# Reading a nanobody interface with an HPr family protein

The target, an HPr family phosphocarrier protein from Eubacteriales: MVSKEFTINNELGLHMRPASLLSQMAAKYQSNITVKYNGKDFNCKSVMLLMTALIKKGSEIELVCDGPDEAEALEALSAFIDSGMGD

The starting binder, a nanobody: QVQLQESGGGLVQAGGSLRLSCAASGQTSNIVIMGWFRQAPGKEREFVALIWIRSGRTYYADSVQGRFTISRDNAETTVYLQMNSLKPEDTAVYYCAALVRHPYNPDRYDDYWGQGTQVTVSS

Predicted structure:
């Protein structure tokens, strides 16, 4: 199990476009991938669940990867989040 | 465990109306949210509408607010998208989706998707 914290800088937060791209990237890994936000856990592979989290600009999240490819998943997803998730 | 089948797509003139249906089958009691997404050629898939199955609460993309209505049947296994005042920019493949709660792990949710139905709006 590996994890990292992020501040979401997207102007509209984790809206449909970044949520869709993030979830599609997460789906490539076998590990369980969780976004922890506001005391709740959100499956990072579910675009619908991520959108309902209402994660806004300035929100702090924790990305948790747990599984056989957890290190690769965390590295790739961290780079994507830091790049602005396509915004 | 959940299968989704869209229907009702087709060709319609601008200003016209069309109604899409999405029938869910399988273990439908764990569906929490159903919704519609669309993808135009050369564009990314975009959100259209959601409905919370238990409460009936709805949420719409700004681009369709006031023109599109999502609803469900009384059995809560079929959702509809009523599309009024259609525009050429509404042309896309429309996908039904369902957010389903895992039956054995209450913290886990999975997305299920239909195969899509083509909507074409001519000028």
């Amino acid at each position: 199990m590996v994890s990292k914290e992020f501040t979401i800088n997207n102007e509209l937060g984790l809206h449909m476009r970044p949520a869709s791209l993030l979830s599609q990237m997460a789906a490539k890994y076998q590990s369980n991938i969780t976004v922890k936000y506001n005391g709740k856990d959100f499956n990072c592979k579910s675009v619908m669940l991520l959108m309902t989290a209402l994660i806004k600009k300035g929100s702090e999240i924790e990305l948790v990867c747990d599984g056989p490819d957890e290190a690769e998943a965390l590295e790739a997803l961290s780079a994507f989040i830091d790049s602005g998730m396509g915004d | 465990q959940v299968q989704l089948q869209e229907s009702g797509g087709g060709l319609v003139q601008a200003g016209g109306s069309l109604r899409l249906s999405c029938a869910a089958s399988g273990q439908t009691s764990n569906i929490v949210i159903m919704g519609w997404f669309r993808q135009a050629p050369g564009k990314e898939r975009e959100f259209v509408a959601l409905i919370w199955i238990r409460s009936g609460r709805t949420y719409y993309a700004d681009s369709v607010q006031g023109r599109f209505t999502i609803s469900r049947d009384n059995a809560e296994t079929t959702v509809y998208l009523q599309m009024n005042s259609l525009k050429p920019e509404d042309t896309a493949v429309y996908y039904c989706a369902a957010l389903v709660r895992h039956p054995y792990n209450p913290d886990r949710y999975d997305d299920y998707w239909g195969q899509g139905t083509q909507v074409t709006v001519s000028s």

The site centres on the target's helical Val47, Met48, Leu49, Met51 and Thr52, a largely hydrophobic patch bordered by polar Asn43 and Ser46. Target His15, Met16 and Arg17 form another edge. Numbering runs sequentially along each chain and follows no antibody scheme.

All structures and outcomes here are computed rather than measured, so real binding may differ. Each mutant is made from, and compared with, the working design, meaning the best so far.

## Mutant 1

Q: Binder Asp111, in CDR3, hydrogen-bonds to target Ser46 and the Val47 backbone and rests against Met48; binder Arg101 has no steady contact. Do Arg101→Gln and Asp111→Glu make a better binder?

A: No, a worse one is predicted, with no reliable placement on the target. Glutamate keeps the charge but may be too long for those hydrogen bonds, although neither replacement is tested alone.

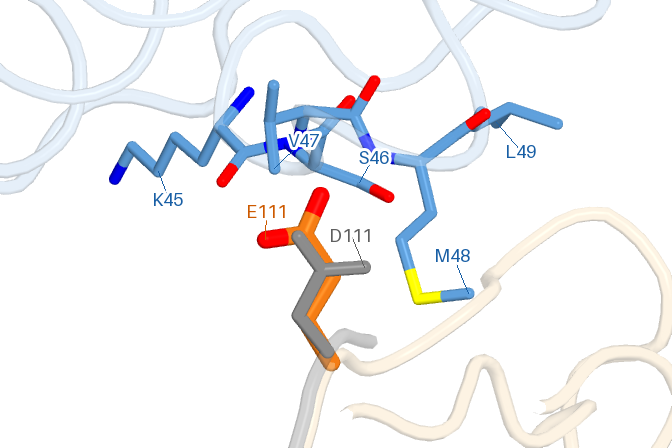
Asp111→Glu is overlaid on the earlier pose, with the old side chain gray, the new one orange and target Lys45 through Leu49 blue. These views use one predicted model apiece and draw its polar contacts as dashes; the text goes by what most predictions agree on, which may be fewer bonds.

## Mutant 2

Q: Binder Leu50, in CDR2, only grazes target Met48. Is Leu50→Arg a help, a hindrance or neither?

A: Neither, by prediction, so leucine stays. Arg50 meets target Thr52 but lies near positively charged Lys40, while binder Phe37 trades target Met16 for Met51. Charge repulsion may cancel the added packing.

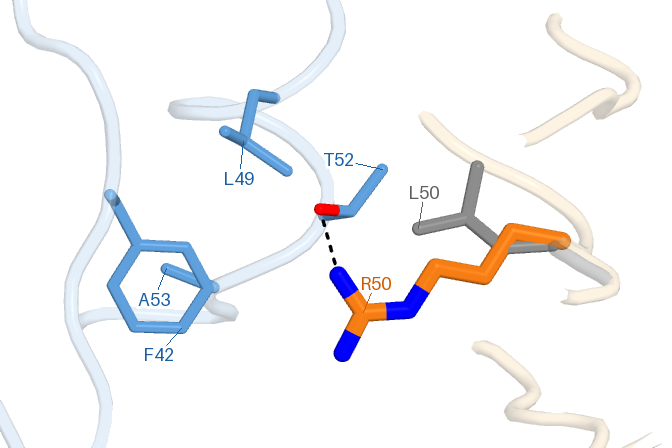
Leu50→Arg is shown in the new pose with target Phe42, Leu49, Thr52 and Ala53.

## Mutant 3

Q: Binder Ile33, in CDR1, lies against target Met48. With Ile33→Leu, would the binder hold on more firmly?

A: No, the expected hold is less firm, and the binding position becomes uncertain. The two side chains are equal in size and both hydrophobic, so shape probably matters here.

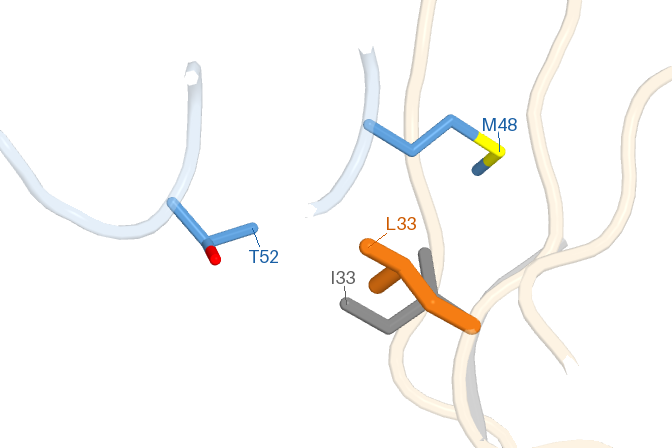
Ile33→Leu is overlaid on the earlier pose beside target Met48 and Thr52.

## Mutant 4

Q: Binder Leu50 brushes target Met48, while binder Asp111 bonds to target Ser46 and Val47. Do Leu50→Ser and Asp111→Arg improve the binder?

A: No, the modelled binder is worse and has no clear docking position. A long, positive arginine plausibly cannot replace aspartate as a hydrogen-bond acceptor, though the serine may contribute.

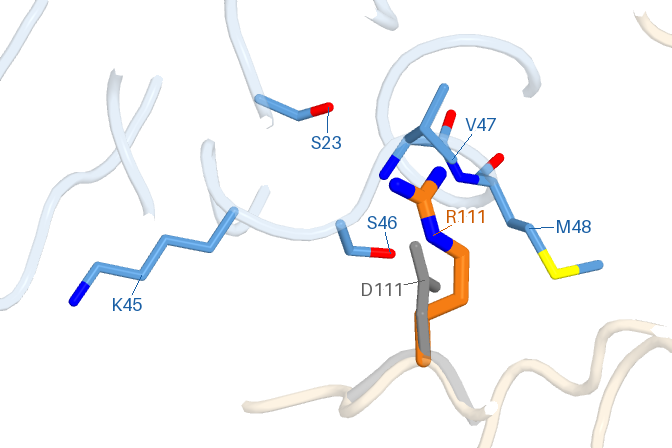
Asp111→Arg is overlaid on the earlier pose near target Ser23 and Lys45 through Met48.

## Mutant 5

Q: What is the verdict on Asp111→Leu alone, at the binder's hydrogen bonds to target Ser46 and Val47: help, hindrance or neither?

A: A predicted hindrance, leaving no dependable pose. Leucine resembles aspartate in outline but its side chain cannot accept hydrogen bonds, suggesting that this spot needs polar chemistry.

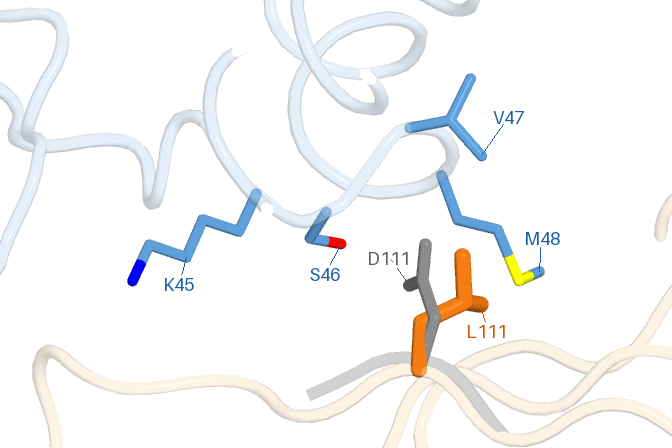
Asp111→Leu is overlaid on the earlier pose beside target Lys45 through Met48.

## Mutant 6

Q: Binder Trp52, in CDR2, leans on target Thr52, and binder Asp111 bonds to target Ser46 and Val47. Would Trp52→Phe with Asp111→Glu give a firmer hold?

A: No, a looser one is expected, with the placement unresolved. Glu111 is shared with mutant 1, which casts suspicion on its extra length without clearing the smaller ring.

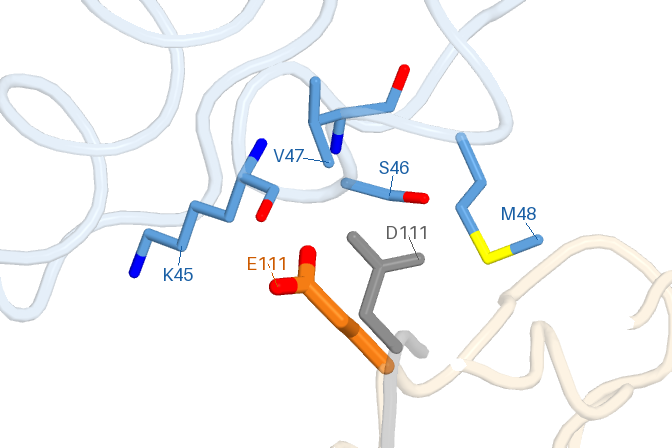
Asp111→Glu appears on the earlier pose with target Lys45 through Met48.

## Mutant 7

Q: Binder Gly35, in CDR1, skims target Met48. Binder Tyr109, in CDR3, contacts target Leu49 and makes a backbone hydrogen bond to Asn43. Do Gly35→Asn and Tyr109→Ala make a better binder?

A: No, a worse one is computed, without a trustworthy pose. Crowding at position 35, loss of the ring's packing, or both could be responsible.

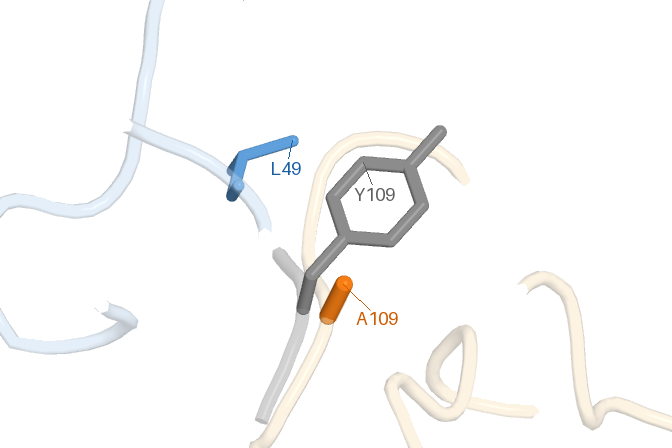
Tyr109→Ala is overlaid on the earlier pose beside target Leu49.

## Mutant 8

Q: Binder Leu99, in CDR3, sits against target Met48 and Leu49. Is Leu99→Tyr a help, a hindrance or neither?

A: A large help to predicted binding, and this becomes the working design. Tyr99 keeps both contacts, adds packing against target Ser46 and hydrogen-bonds to Asn43. A ring with a polar tip seems to suit this boundary between hydrophobic and polar surface.

The pose also shifts. Binder Phe37 moves from target Met16 to Met51 and Thr52, and binder Ile33 eases away from target Met48. Binder Glu44 exchanges its salt bridge with target Arg17 for a hydrogen bond to His15.

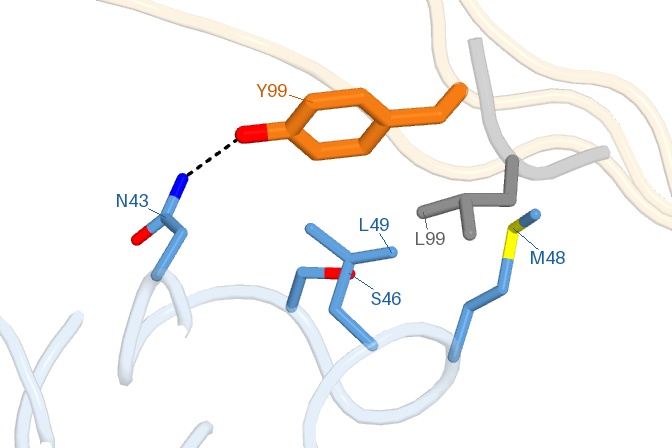
Leu99→Tyr is shown with target Asn43, Ser46, Met48 and Leu49.

## Mutant 9

Q: Binder Tyr99 now spans target Asn43, Ser46, Met48 and Leu49. With Tyr99→Ala, would the binder hold on more firmly?

A: No, far less firmly by prediction, and no convincing pose emerges. A methyl group presumably cannot supply either the ring's packing or its hydrogen bond.

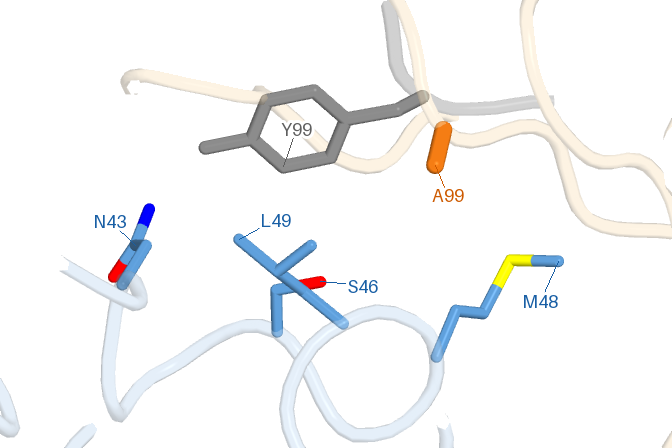
Tyr99→Ala is shown with target Asn43, Ser46, Met48 and Leu49.

## Mutant 10

Q: Binder Ala98, in CDR3, hardly reaches target Met48, while binder Asp111 now bonds to target Ser46 and the backbones of Val47 and Met48. Do Ala98→Thr and Asp111→Ile improve the binder?

A: No, it is predicted to be far worse and cannot be placed reliably. Losing aspartate's hydrogen bonds is a likely cause, as in mutant 5, though threonine may add to the cost.

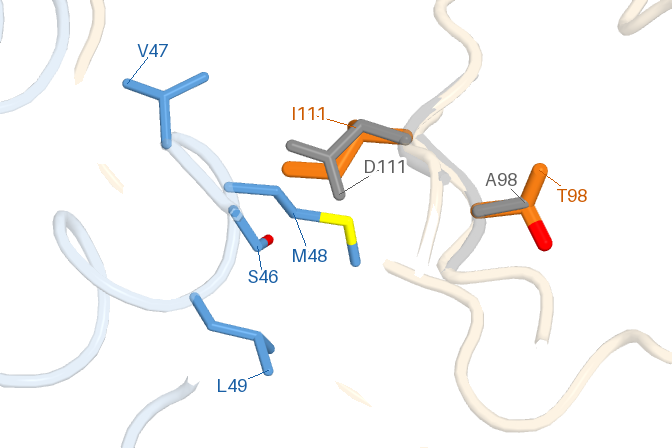
Asp111→Ile and Ala98→Thr are overlaid on the earlier pose beside target Ser46 through Leu49.

## Mutant 11

Q: Binder Ile33 now only brushes target Met48 and Leu49, and binder Asp107, in CDR3, grazes target Asn32. What is the verdict on Ile33→His with Asp107→Asn?

A: A predicted help, and both join the working design. His33 stays in light contact, Asn107 settles against target Asn32, and binder Phe37 loses target Thr52. The neutral amide may fit its neighbour better, but the credit cannot be divided.

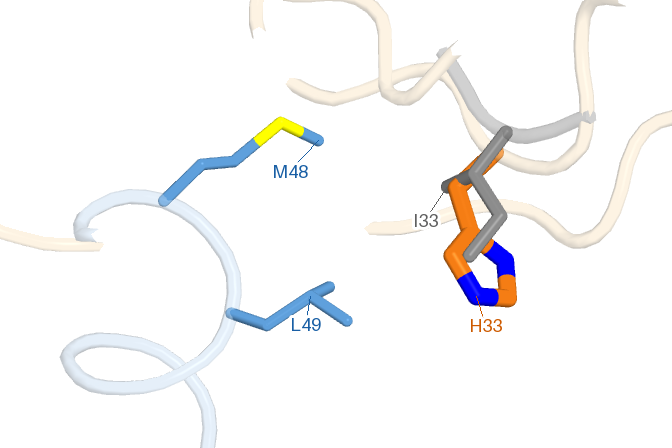
Ile33→His is shown with target Met48 and Leu49.

## Mutant 12

Q: Binder Arg57, in CDR2, lies near the like charge of target Lys40, and binder Ala97, in CDR3, nestles against target Met48. Would Arg57→Trp with Ala97→Leu tighten the hold?

A: No, a much weaker hold is expected, with no settled pose despite removal of the like charge. Leucine may crowd Met48, or the bulky tryptophan may fit poorly.

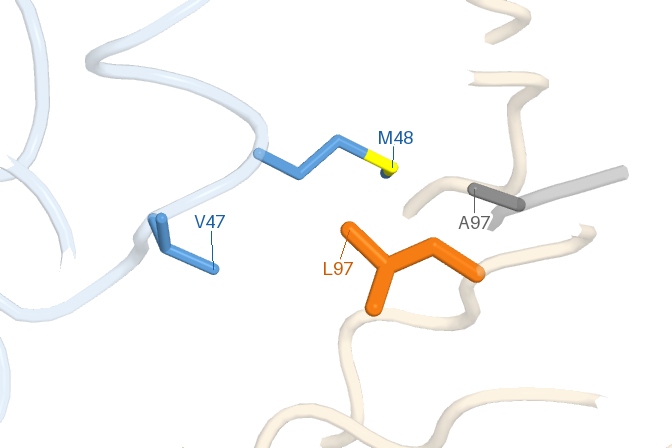
Ala97→Leu is shown with target Val47 and Met48.

## Mutant 13

Q: Binder Ser29, in CDR1, and Asn105, in CDR3, make no steady contact with the target. Do Ser29→Phe and Asn105→Asp make a better binder?

A: Yes, by prediction they do, and both enter the working design. Neither new residue touches the target consistently, so the contacts do not explain the gain.

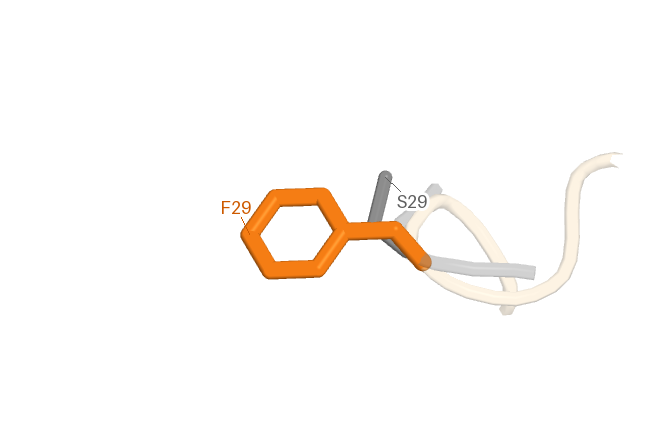
Ser29→Phe is shown with no target residue close enough to draw.

## Mutant 14

Q: Binder Gly35 and Tyr109 lightly touch target Met48 and Asn43, respectively. Are Gly35→Arg and Tyr109→Phe a help, a hindrance or neither?

A: A large computed hindrance, leaving the binding position in doubt. Arginine may find no room where glycine sits, although the lost tyrosine hydroxyl could also matter.

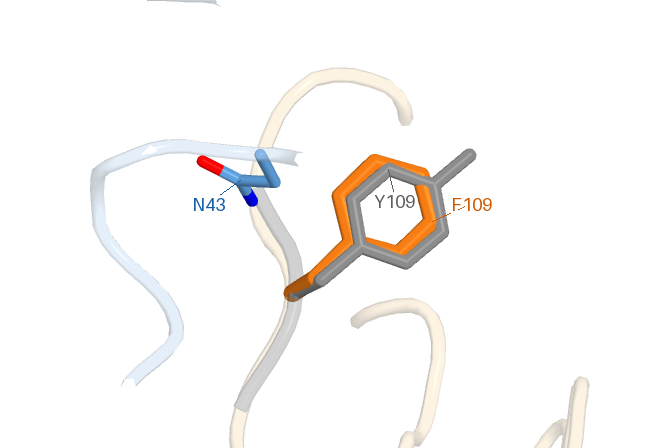
Tyr109→Phe is overlaid on the earlier pose beside target Asn43.

## Mutant 15

Q: Binder Tyr99 hydrogen-bonds to target Asn43 and covers Ser46, Met48 and Leu49. With Tyr99→Phe, would the binder hold on more firmly?

A: No, the predicted hold is far weaker. Phe99 contacts target Asn43, Lys45 and Ser46, losing the hydrogen bond and the packing against Met48 and Leu49. Binder Asp111 loses target Ser46, and binder Arg45 loses target Met51.

Binder His33 gains a hydrogen bond to target Ser46, and it and binder Leu50 press against target Met48, apparently without compensating. Since only a hydroxyl is removed, that group probably helps align the surrounding interface.

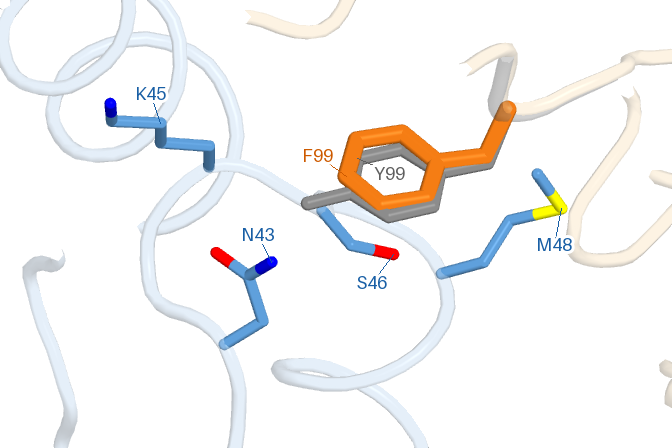
Tyr99→Phe is shown in the new pose with target Asn43, Lys45, Ser46 and Met48.

## Mutant 16

Q: Binder Tyr99 bridges target Asn43 and the hydrophobic patch, while binder Asn107 rests on target Asn32. Do Tyr99→Leu and Asn107→Asp improve the binder?

A: No, a far worse one is predicted. Leu99 keeps only target Met48, Asp107 has no steady partner, and binder Glu44 loses its hydrogen bonds to target His15 and Met16. The single replacements at position 99 suggest that losing tyrosine explains much of this.

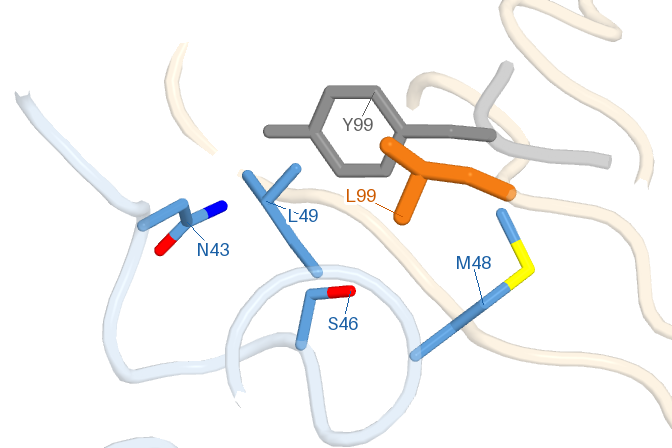
Tyr99→Leu is shown with target Asn43, Ser46, Met48 and Leu49.

## Mutant 17

Q: Binder Leu50 now contacts target Thr52, and binder Tyr109 skims target Asn43. What is the verdict on Leu50→Phe with Tyr109→Phe?

A: Neither help nor hindrance is predicted, so the working design stays. Phe50 reaches target Met48, Leu49 and Thr52, and binder Trp113 gains target Met51. However, binder Arg45 loses Met51 and binder Asn107 loses target Asn32, perhaps offsetting the gains. Tolerance of Phe109 here points toward Arg35 as the trouble in mutant 14.

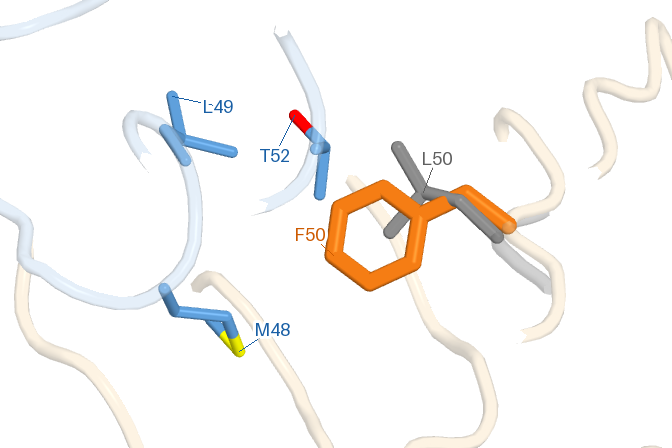
Leu50→Phe is shown with target Met48, Leu49 and Thr52.

## Mutant 18

Q: Binder Met34, in CDR1, has only glancing contact with target Met48. Would Met34→Asn give a firmer hold?

A: No, the expected hold is about the same, and methionine stays. Asn34 is just as marginal a contact, which may explain the indifference.

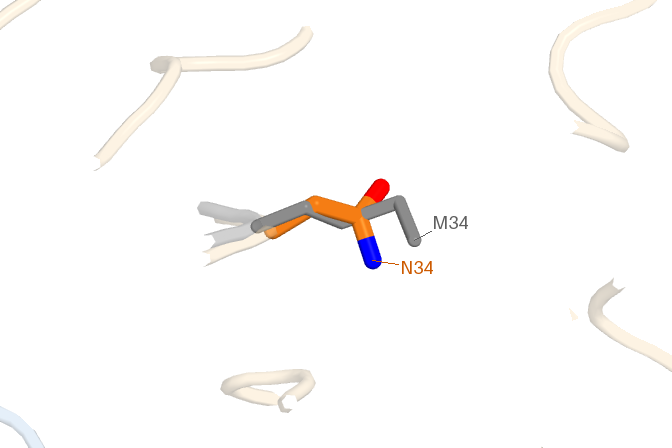
Met34→Asn is shown with no target residue near enough to draw.

## The resulting design

The best design overall is mutant 13, predicted to bind far better than the start. It carries Ser29→Phe, Ile33→His, Leu99→Tyr, Asn105→Asp and Asp107→Asn.

Its sequence: QVQLQESGGGLVQAGGSLRLSCAASGQTFNIVHMGWFRQAPGKEREFVALIWIRSGRTYYADSVQGRFTISRDNAETTVYLQMNSLKPEDTAVYYCAAYVRHPYDPNRYDDYWGQGTQVTVSS

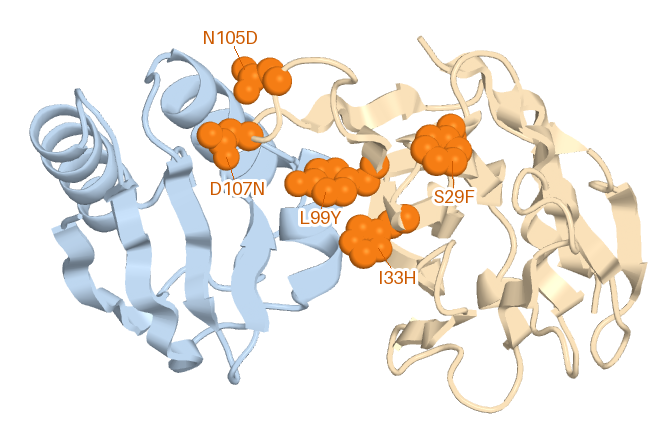
The whole final complex shows the target in pale blue and the binder in pale orange, with side chains that differ from the start as orange spheres.

## What this target wants

The predictions favor hydrophobic packing around target Met48, edged by well-placed hydrogen bonds. Binder position 99 needs tyrosine, with its ring against the patch and its hydroxyl reaching target Asn43. Position 111 favors aspartate, a short acceptor for target Ser46 and the backbone of Val47 and Met48.

The binder's framework supplies much of the remaining modelled interface, though it is never varied. Phe37, Phe47 and Trp113 provide aromatic packing, Arg45 lies against target Met16 and Met51, and binder Glu44 hydrogen-bonds along target His15 to Arg17. Binder His33 with Asn107, and Phe29 with Asp105, are favored as pairs, with their individual contributions unknown.

The predictions argue against replacing binder Tyr99 or Asp111, even with similar residues, and against Leu33 in the starting design. More tentatively, they favor keeping binder Gly35 and Ala97 small beside target Met48. Binder positions 34 and 50 tolerate some change but show no expected gain in binding.